# Fitting a nanobody to an acyl-CoA thioester hydrolase

The binder, a 121-residue nanobody, covers a patch of acyl-CoA thioester hydrolase where helices, strands and loops meet, mixing hydrophobic and charged side chains.

Target: MIKHSHNVRVYYEDTDAGGIVYYANYLKFLERARTEWLRQMGTDQDILLERSVGFVVKRVEMDNHAPARFNELLCIQSEIVELKRASLVFKQIIISPNKQCLVSALIRVACVNLSNMKPQAIPDKILGEFSRVI

Starting binder: EVQLVESGGGLVQAGGSLRLSCAASGRTSGISFNGWFRQAPGKERTFVARINTSSGSTYYADSVKGRFTISRDNAKNTVYLQMNSLKPEDTAIYYCAAYNYRFLGILEIYWGQGTQVTVSS

Backbone model:
Amino acid sequence: MIKHSHNVRVYYEDTDAGGIVYYANYLKFLERARTEWLRQMGTDQDILLERSVGFVVKRVEMDNHAPARFNELLCIQSEIVELKRASLVFKQIIISPNKQCLVSALIRVACVNLSNMKPQAIPDKILGEFSRVI
Amino acid sequence: EVQLVESGGGLVQAGGSLRLSCAASGRTSGISFNGWFRQAPGKERTFVARINTSSGSTYYADSVKGRFTISRDNAKNTVYLQMNSLKPEDTAIYYCAAYNYRFLGILEIYWGQGTQVTVSS
């Protein structure tokens, strides 16, 4: 199973008045990590949109173990733990510079046809890329 | 939230034209696409046209290409569907849609109430 790492610096805009990341902003960090990984696999969002192929989050399960703070350089590790014809599950964790796990999440993503908003099969080329990292 | 209100529907003879409008209000800053769908009596709602709110790129169902044009007025948060060369098979309730879509993110879709278009022969 291949993992992907993506670094995110916490800025003031990500935090509340106490300098702690507002929990919903973790979802943005996780989304960036997934997006950068698929970019690395050669997935072009513009080509997918031209073909009405969308990838959408259906379910988020997130545990907040400890807070992230302003100016920390976080490491987001991602892996694909389930792959189906029309969906996949990412396991993602956010790690502090001190190697403490701050957030863990399971993110179910479905492939949908943006023209009719119904589920569709993951295109074979993209499915092949996902299969290589499981 | 986002509210969508369609207008401009009505009765028109085959070969005629109509322009539909969809005014958006509320929290519109996250909307990545606007679209039009239609539902004929006894059938499923089907895609008609879509426009990307930032790039302006458009996409059409094959059945309406060359006859319908989607456009957007960003200042008014209003989307239009210019329907030309109308046919009886274009008869449907037309729904405006607004999409909050990000790649590998949550998709939210907001729907208008619909406006009836009837094309008589």

All structures and binding outcomes here are computer predictions, not measurements. Numbering runs sequentially along each chain, without an antibody scheme. Each candidate is compared with the parent sequence, the best design so far.

## 1. F33L

Q: In CDR1, Phe33 rests against target Leu49. Is F33L predicted to help, hurt or be neutral?

A: It helps and is carried forward. Leu33 keeps that contact, so a smaller hydrophobe apparently suffices. Binder Tyr99 also trades packing on target Met117 for a hydrogen bond to the Leu114 backbone.

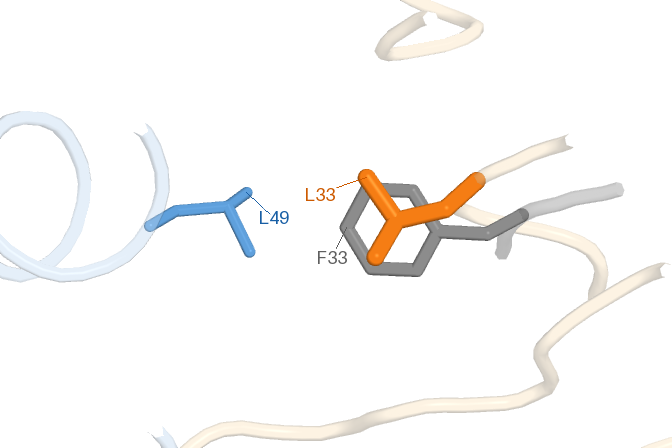
F33L beside target Leu49, with old side chains gray, new ones orange and target residues blue. In every panel, a dashed line is a polar contact in that particular model; the discussion ignores those that don't recur across predictions.

## 2. S57D

Q: In CDR2, Ser57 grazes target Glu50. What does S57D do to predicted affinity?

A: It reduces it sharply. Asp57 finds no steady partner, probably because the two negative charges repel.

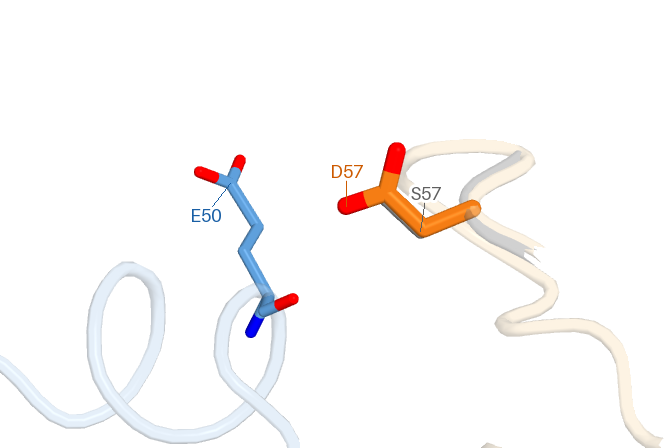
S57D near target Glu50, with the old binder laid onto the new pose.

## 3. F103L, L107Y, I109F

Q: In CDR3, Phe103 packs against target Leu38, Thr43, Gln45, Leu48 and Phe55. Binder Leu107 meets target Val56 and Met117, and Ile109 also meets Met117. How do F103L, L107Y and I109F affect modelled affinity?

A: It decreases greatly, and no reliable pose emerges. Shrinking Phe103 may leave a gap, or the new rings may crowd the interface.

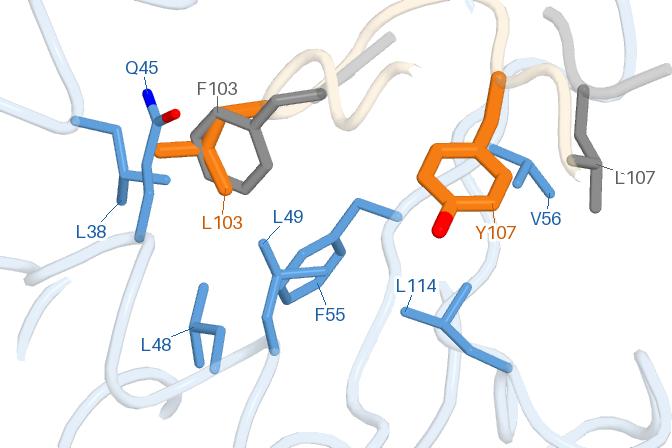
F103L and L107Y with target Leu38, Gln45, Leu48, Phe55 and Val56.

## 4. Y59K, L104M, I106F

Q: Binder Tyr59 brushes target Glu50, Ser52 and Ser115. In CDR3, Leu104 nestles among target Arg34, Leu38, Phe55 and Val109, while Ile106 lies on Val57. How is a candidate with Y59K, L104M and I106F expected to fare against the parent sequence?

A: It fares better, and all three swaps stay. Met104 preserves backbone hydrogen bonds with target Arg34 and Phe55 and also reaches Phe90. Lys59 and Phe106 keep their predecessors' partners. Flexible methionine may fill the hydrophobic pocket more fully, though its contribution is not isolated.

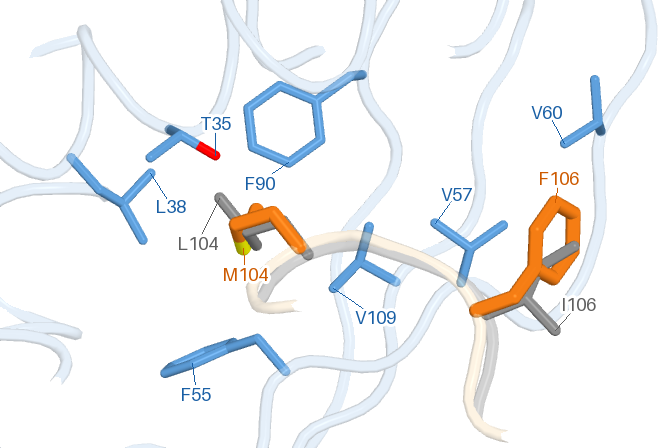
L104M and I106F with target Leu38, Phe55, Val57, Phe90 and Val109.

## 5. Y99H

Q: In CDR3, Tyr99 packs on target Met117 and hydrogen-bonds to the backbone of Leu114 and Ser115. Is Y99H a good or bad idea for predicted binding?

A: A very bad idea, leaving no dependable pose. The smaller, more polar histidine may fit this target loop poorly.

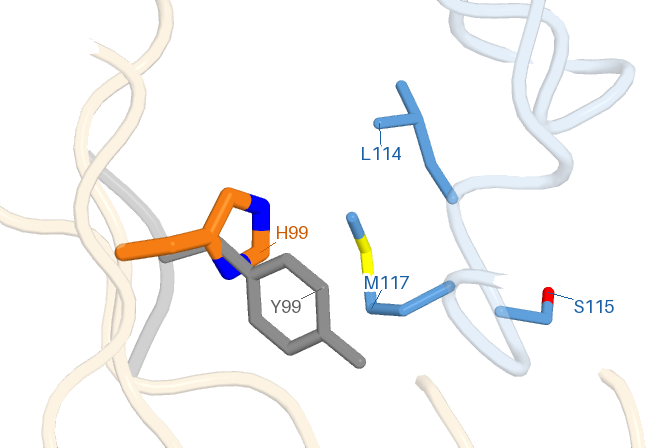
Y99H overlaid on the earlier pose, beside target Leu114, Ser115 and Met117.

## 6. G105L

Q: In CDR3, Gly105 pairs backbone to backbone with target Val57. Does G105L help, hurt or leave predicted binding unchanged?

A: It hurts badly, and the placement becomes uncertain. Such close pairing may leave no room for a side chain, or require glycine's unusual backbone freedom.

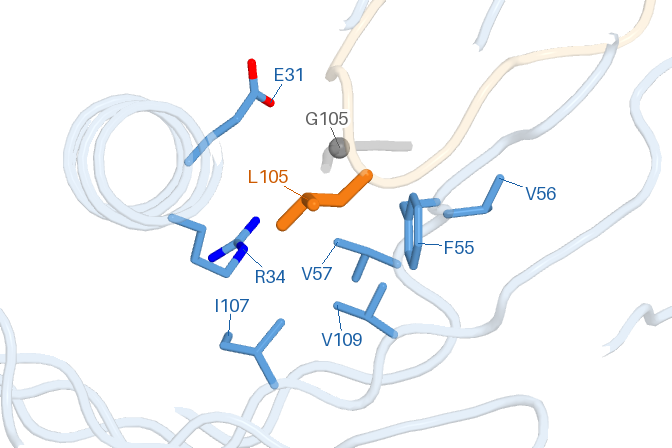
G105L overlaid on the earlier pose, near target Glu31, Arg34 and Val57.

## 7. Y99V, M104L

Q: Binder Tyr99 lies along the target's Leu114–Met117 loop, and Met104 fills the pocket by target Phe90. What do Y99V and M104L do to computed affinity?

A: They reduce it steeply, with no trustworthy pose. Leu104 was accommodated in earlier designs, so the short valine at 99 is the likelier cause.

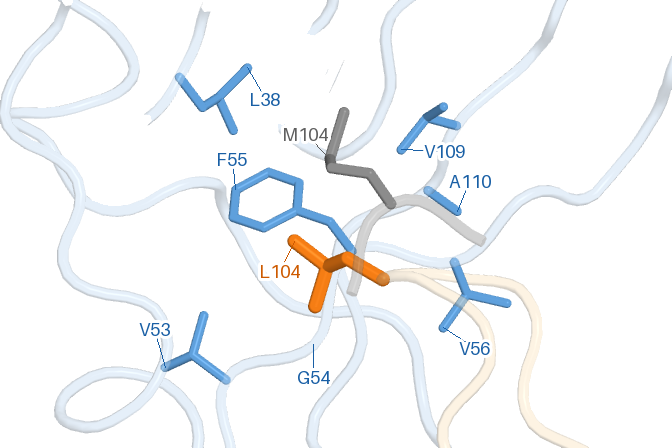
M104L overlaid on the earlier pose, near target Leu38, Phe55 and Val109.

## 8. Y99W, F103Y, F106L

Q: Binder Tyr99 contacts target Leu114, Ser115 and Met117, Phe103 sits by target Leu38 and Phe55, and Phe106 covers Val57. What effect do Y99W, F103Y and F106L have on predicted affinity?

A: It decreases greatly. Tyr103 and Leu106 retain the old contacts, but Trp99 keeps only the hydrogen bond to Leu114. Tryptophan may be too bulky, or Tyr103's hydroxyl costly to bury; the contacts cannot settle which.

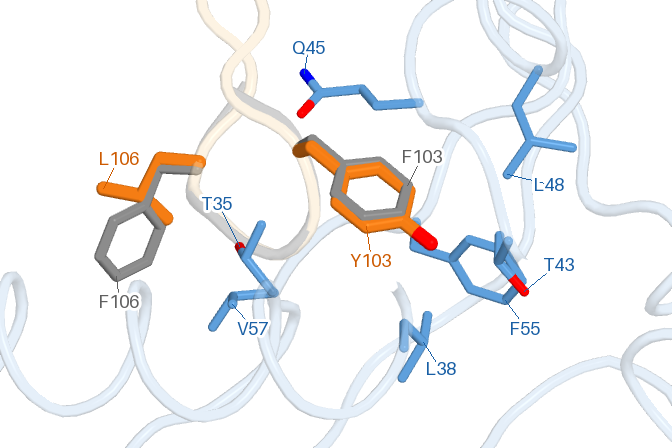
F103Y and F106L with target Thr35, Leu38, Gln45, Leu48, Phe55 and Val57.

## 9. S57Y, Y99R, F106Y

Q: Binder Ser57 now hydrogen-bonds to target Glu50, while Tyr99 meets target Met117 and Phe106 meets Val57. How do S57Y, Y99R and F106Y fare together in the prediction?

A: Far worse, with no convincing pose. Replacing Tyr99 is again a suspect, though either new tyrosine could also interfere.

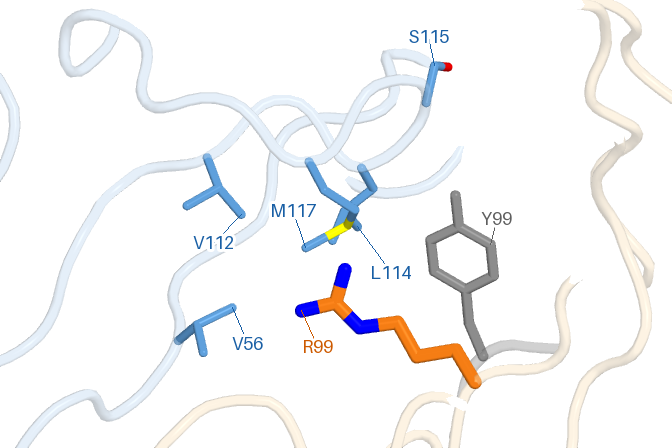
Y99R overlaid on the earlier pose, near target Leu114, Ser115 and Met117.

## 10. Y101F, G105P, F106K

Q: In CDR3, Tyr101 packs against target Leu49, Gly54, Val56 and Leu114 and hydrogen-bonds to the Phe55 backbone. Binder Gly105 and Phe106 engage target Val57. Are Y101F, G105P and F106K good or bad for modelled binding?

A: Very bad; no pose is reliable. Phenylalanine lacks the hydroxyl, proline lacks a backbone NH, and lysine brings charge to a hydrophobic contact. Any of these could contribute.

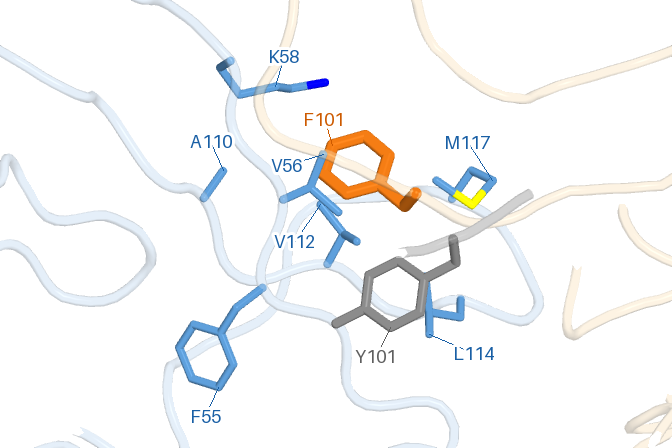
Y101F overlaid on the earlier pose, near target Phe55, Val56 and Leu114.

## 11. N52I, S57N

Q: In CDR2, Asn52 and Ser57 both hydrogen-bond to target Glu50. Are N52I and S57N predicted to help, hurt or be neutral?

A: They help, and both are kept. Ile52 packs against target Leu49 and Glu50, while Asn57 retains the hydrogen bond and adds packing. The pair plausibly covers more hydrophobic surface while leaving Glu50 an uncharged polar partner.

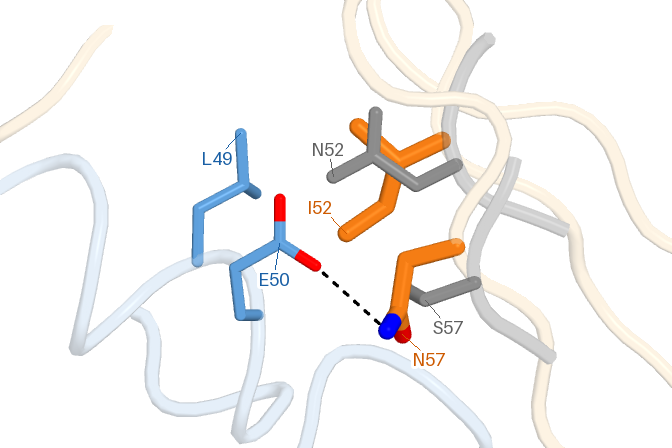
N52I and S57N beside target Leu49 and Glu50.

## 12. T53V, S54A, I109E

Q: In CDR2, Thr53 and Ser54 have no steady target contact, while CDR3's Ile109 touches target Met117. What do T53V, S54A and I109E do to expected affinity?

A: They raise it and join the parent sequence. None of the new residues contacts the target steadily. Binder Tyr99 loses both hydrogen bonds to the target backbone, and Leu107 leaves target Met117. The contacts do not explain this gain.

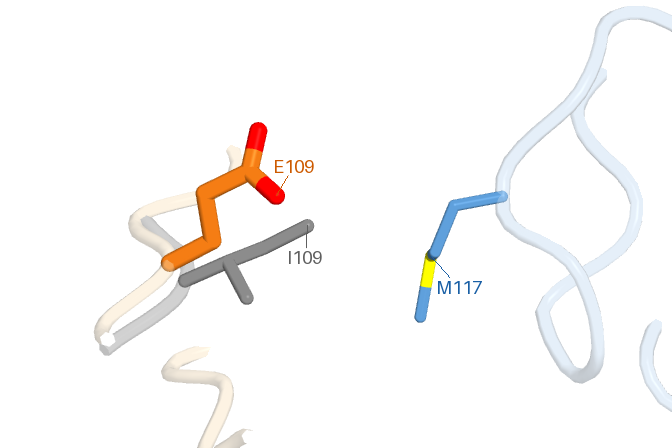
I109E near target Met117.

## 13. R50H

Q: In CDR2, Arg50 hydrogen-bonds to target Ser52 and the Glu50 backbone, and packs on Ser115. How does R50H affect computed affinity?

A: It decreases. His50 engages only target Ser115, through packing and a hydrogen bond. Binder Phe47 and Lys59 also lose target Asn116 and Arg51, respectively. Histidine is probably too short to bridge both target loops.

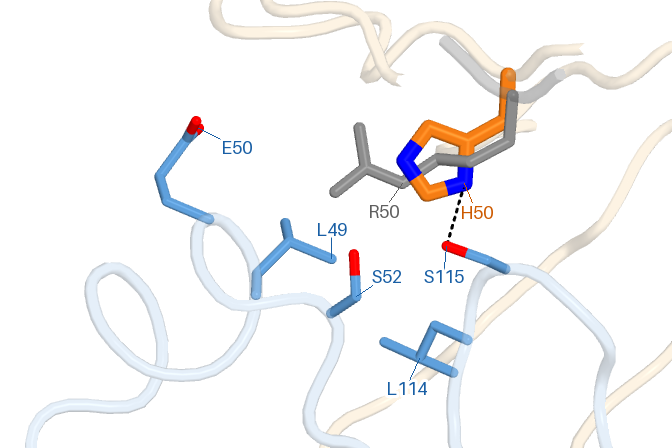
R50H with target Glu50, Ser52 and Ser115.

## 14. F103S, M104S

Q: Binder Phe103 and Met104 share target Leu38 and Phe55 among their many neighbors. How are F103S and M104S predicted to fare against the parent sequence?

A: Far worse, without a credible pose. Two small polar side chains would presumably leave the hydrophobic pocket unfilled.

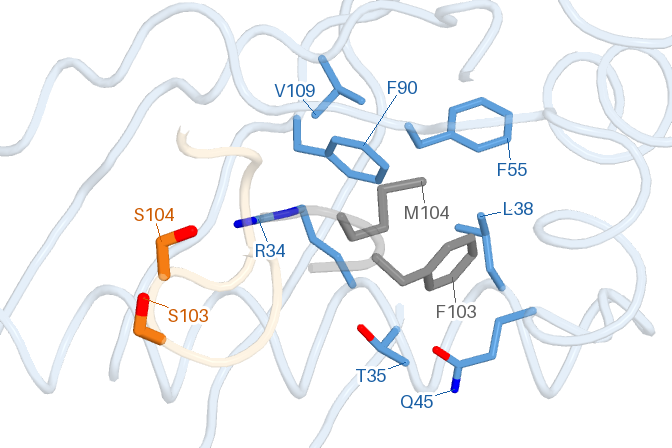
F103S and M104S overlaid on the earlier pose, near target Leu38, Phe55, Phe90 and Val109.

## 15. S55N, M104L, G105Y

Q: In CDR2, Ser55 skims target Glu50. Binder Met104 reaches target Phe90, and Gly105 pairs with Val57. Are S55N, M104L and G105Y a good or bad idea for predicted binding?

A: A very bad idea, with no secure placement. Tyrosine at 105 is the main suspect, since leucine alone there is also poorly tolerated.

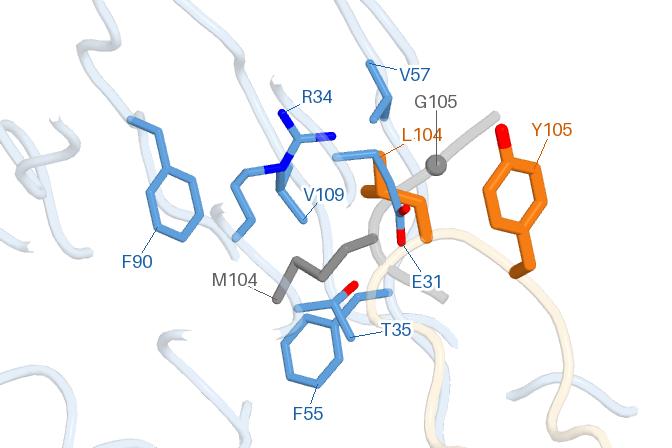
M104L and G105Y with target Arg34, Phe55, Val57 and Phe90.

## What the target wants

Candidate 12 is the best overall, with a confidently modelled interface and far better predicted binding than the start. It carries F33L, N52I, T53V, S54A, S57N, Y59K, L104M, I106F and I109E.

Final binder: EVQLVESGGGLVQAGGSLRLSCAASGRTSGISLNGWFRQAPGKERTFVARIIVASGNTKYADSVKGRFTISRDNAKNTVYLQMNSLKPEDTAIYYCAAYNYRFMGFLEEYWGQGTQVTVSS

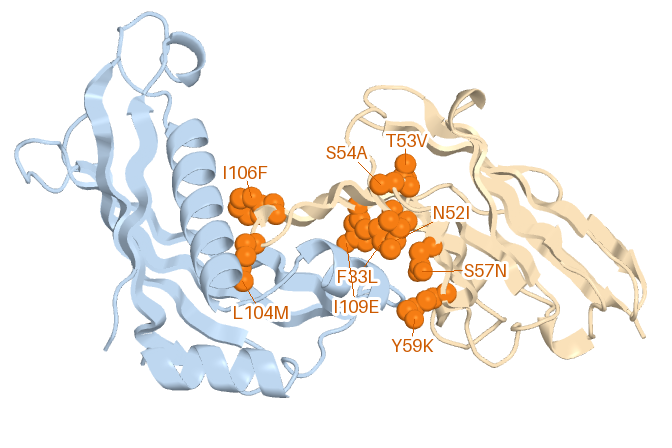
The final complex, with the target pale blue, the binder pale orange and changed side chains as orange spheres.

The predictions favor an interface carried by CDR3, with large hydrophobes, Phe103 and Met104, around target Leu38 and Phe55. Glycine at binder position 105 allows backbone pairing with target Val57, which Phe106 covers. Tyrosine suits position 99, against target Met117, even without its hydrogen bonds. Binder Tyr101 and Arg102 supply a hydrogen bond to target Phe55 and a salt bridge to Glu31, though neither is tested alone.

Around that core, the predictions favor binder Leu33 and Ile52 against target Leu49, a long Arg50 between the target loops, and a neutral polar residue at 57. They disfavor negative charge beside target Glu50, replacing binder Tyr99 or Gly105, and shrinking binder positions 103 and 104 together.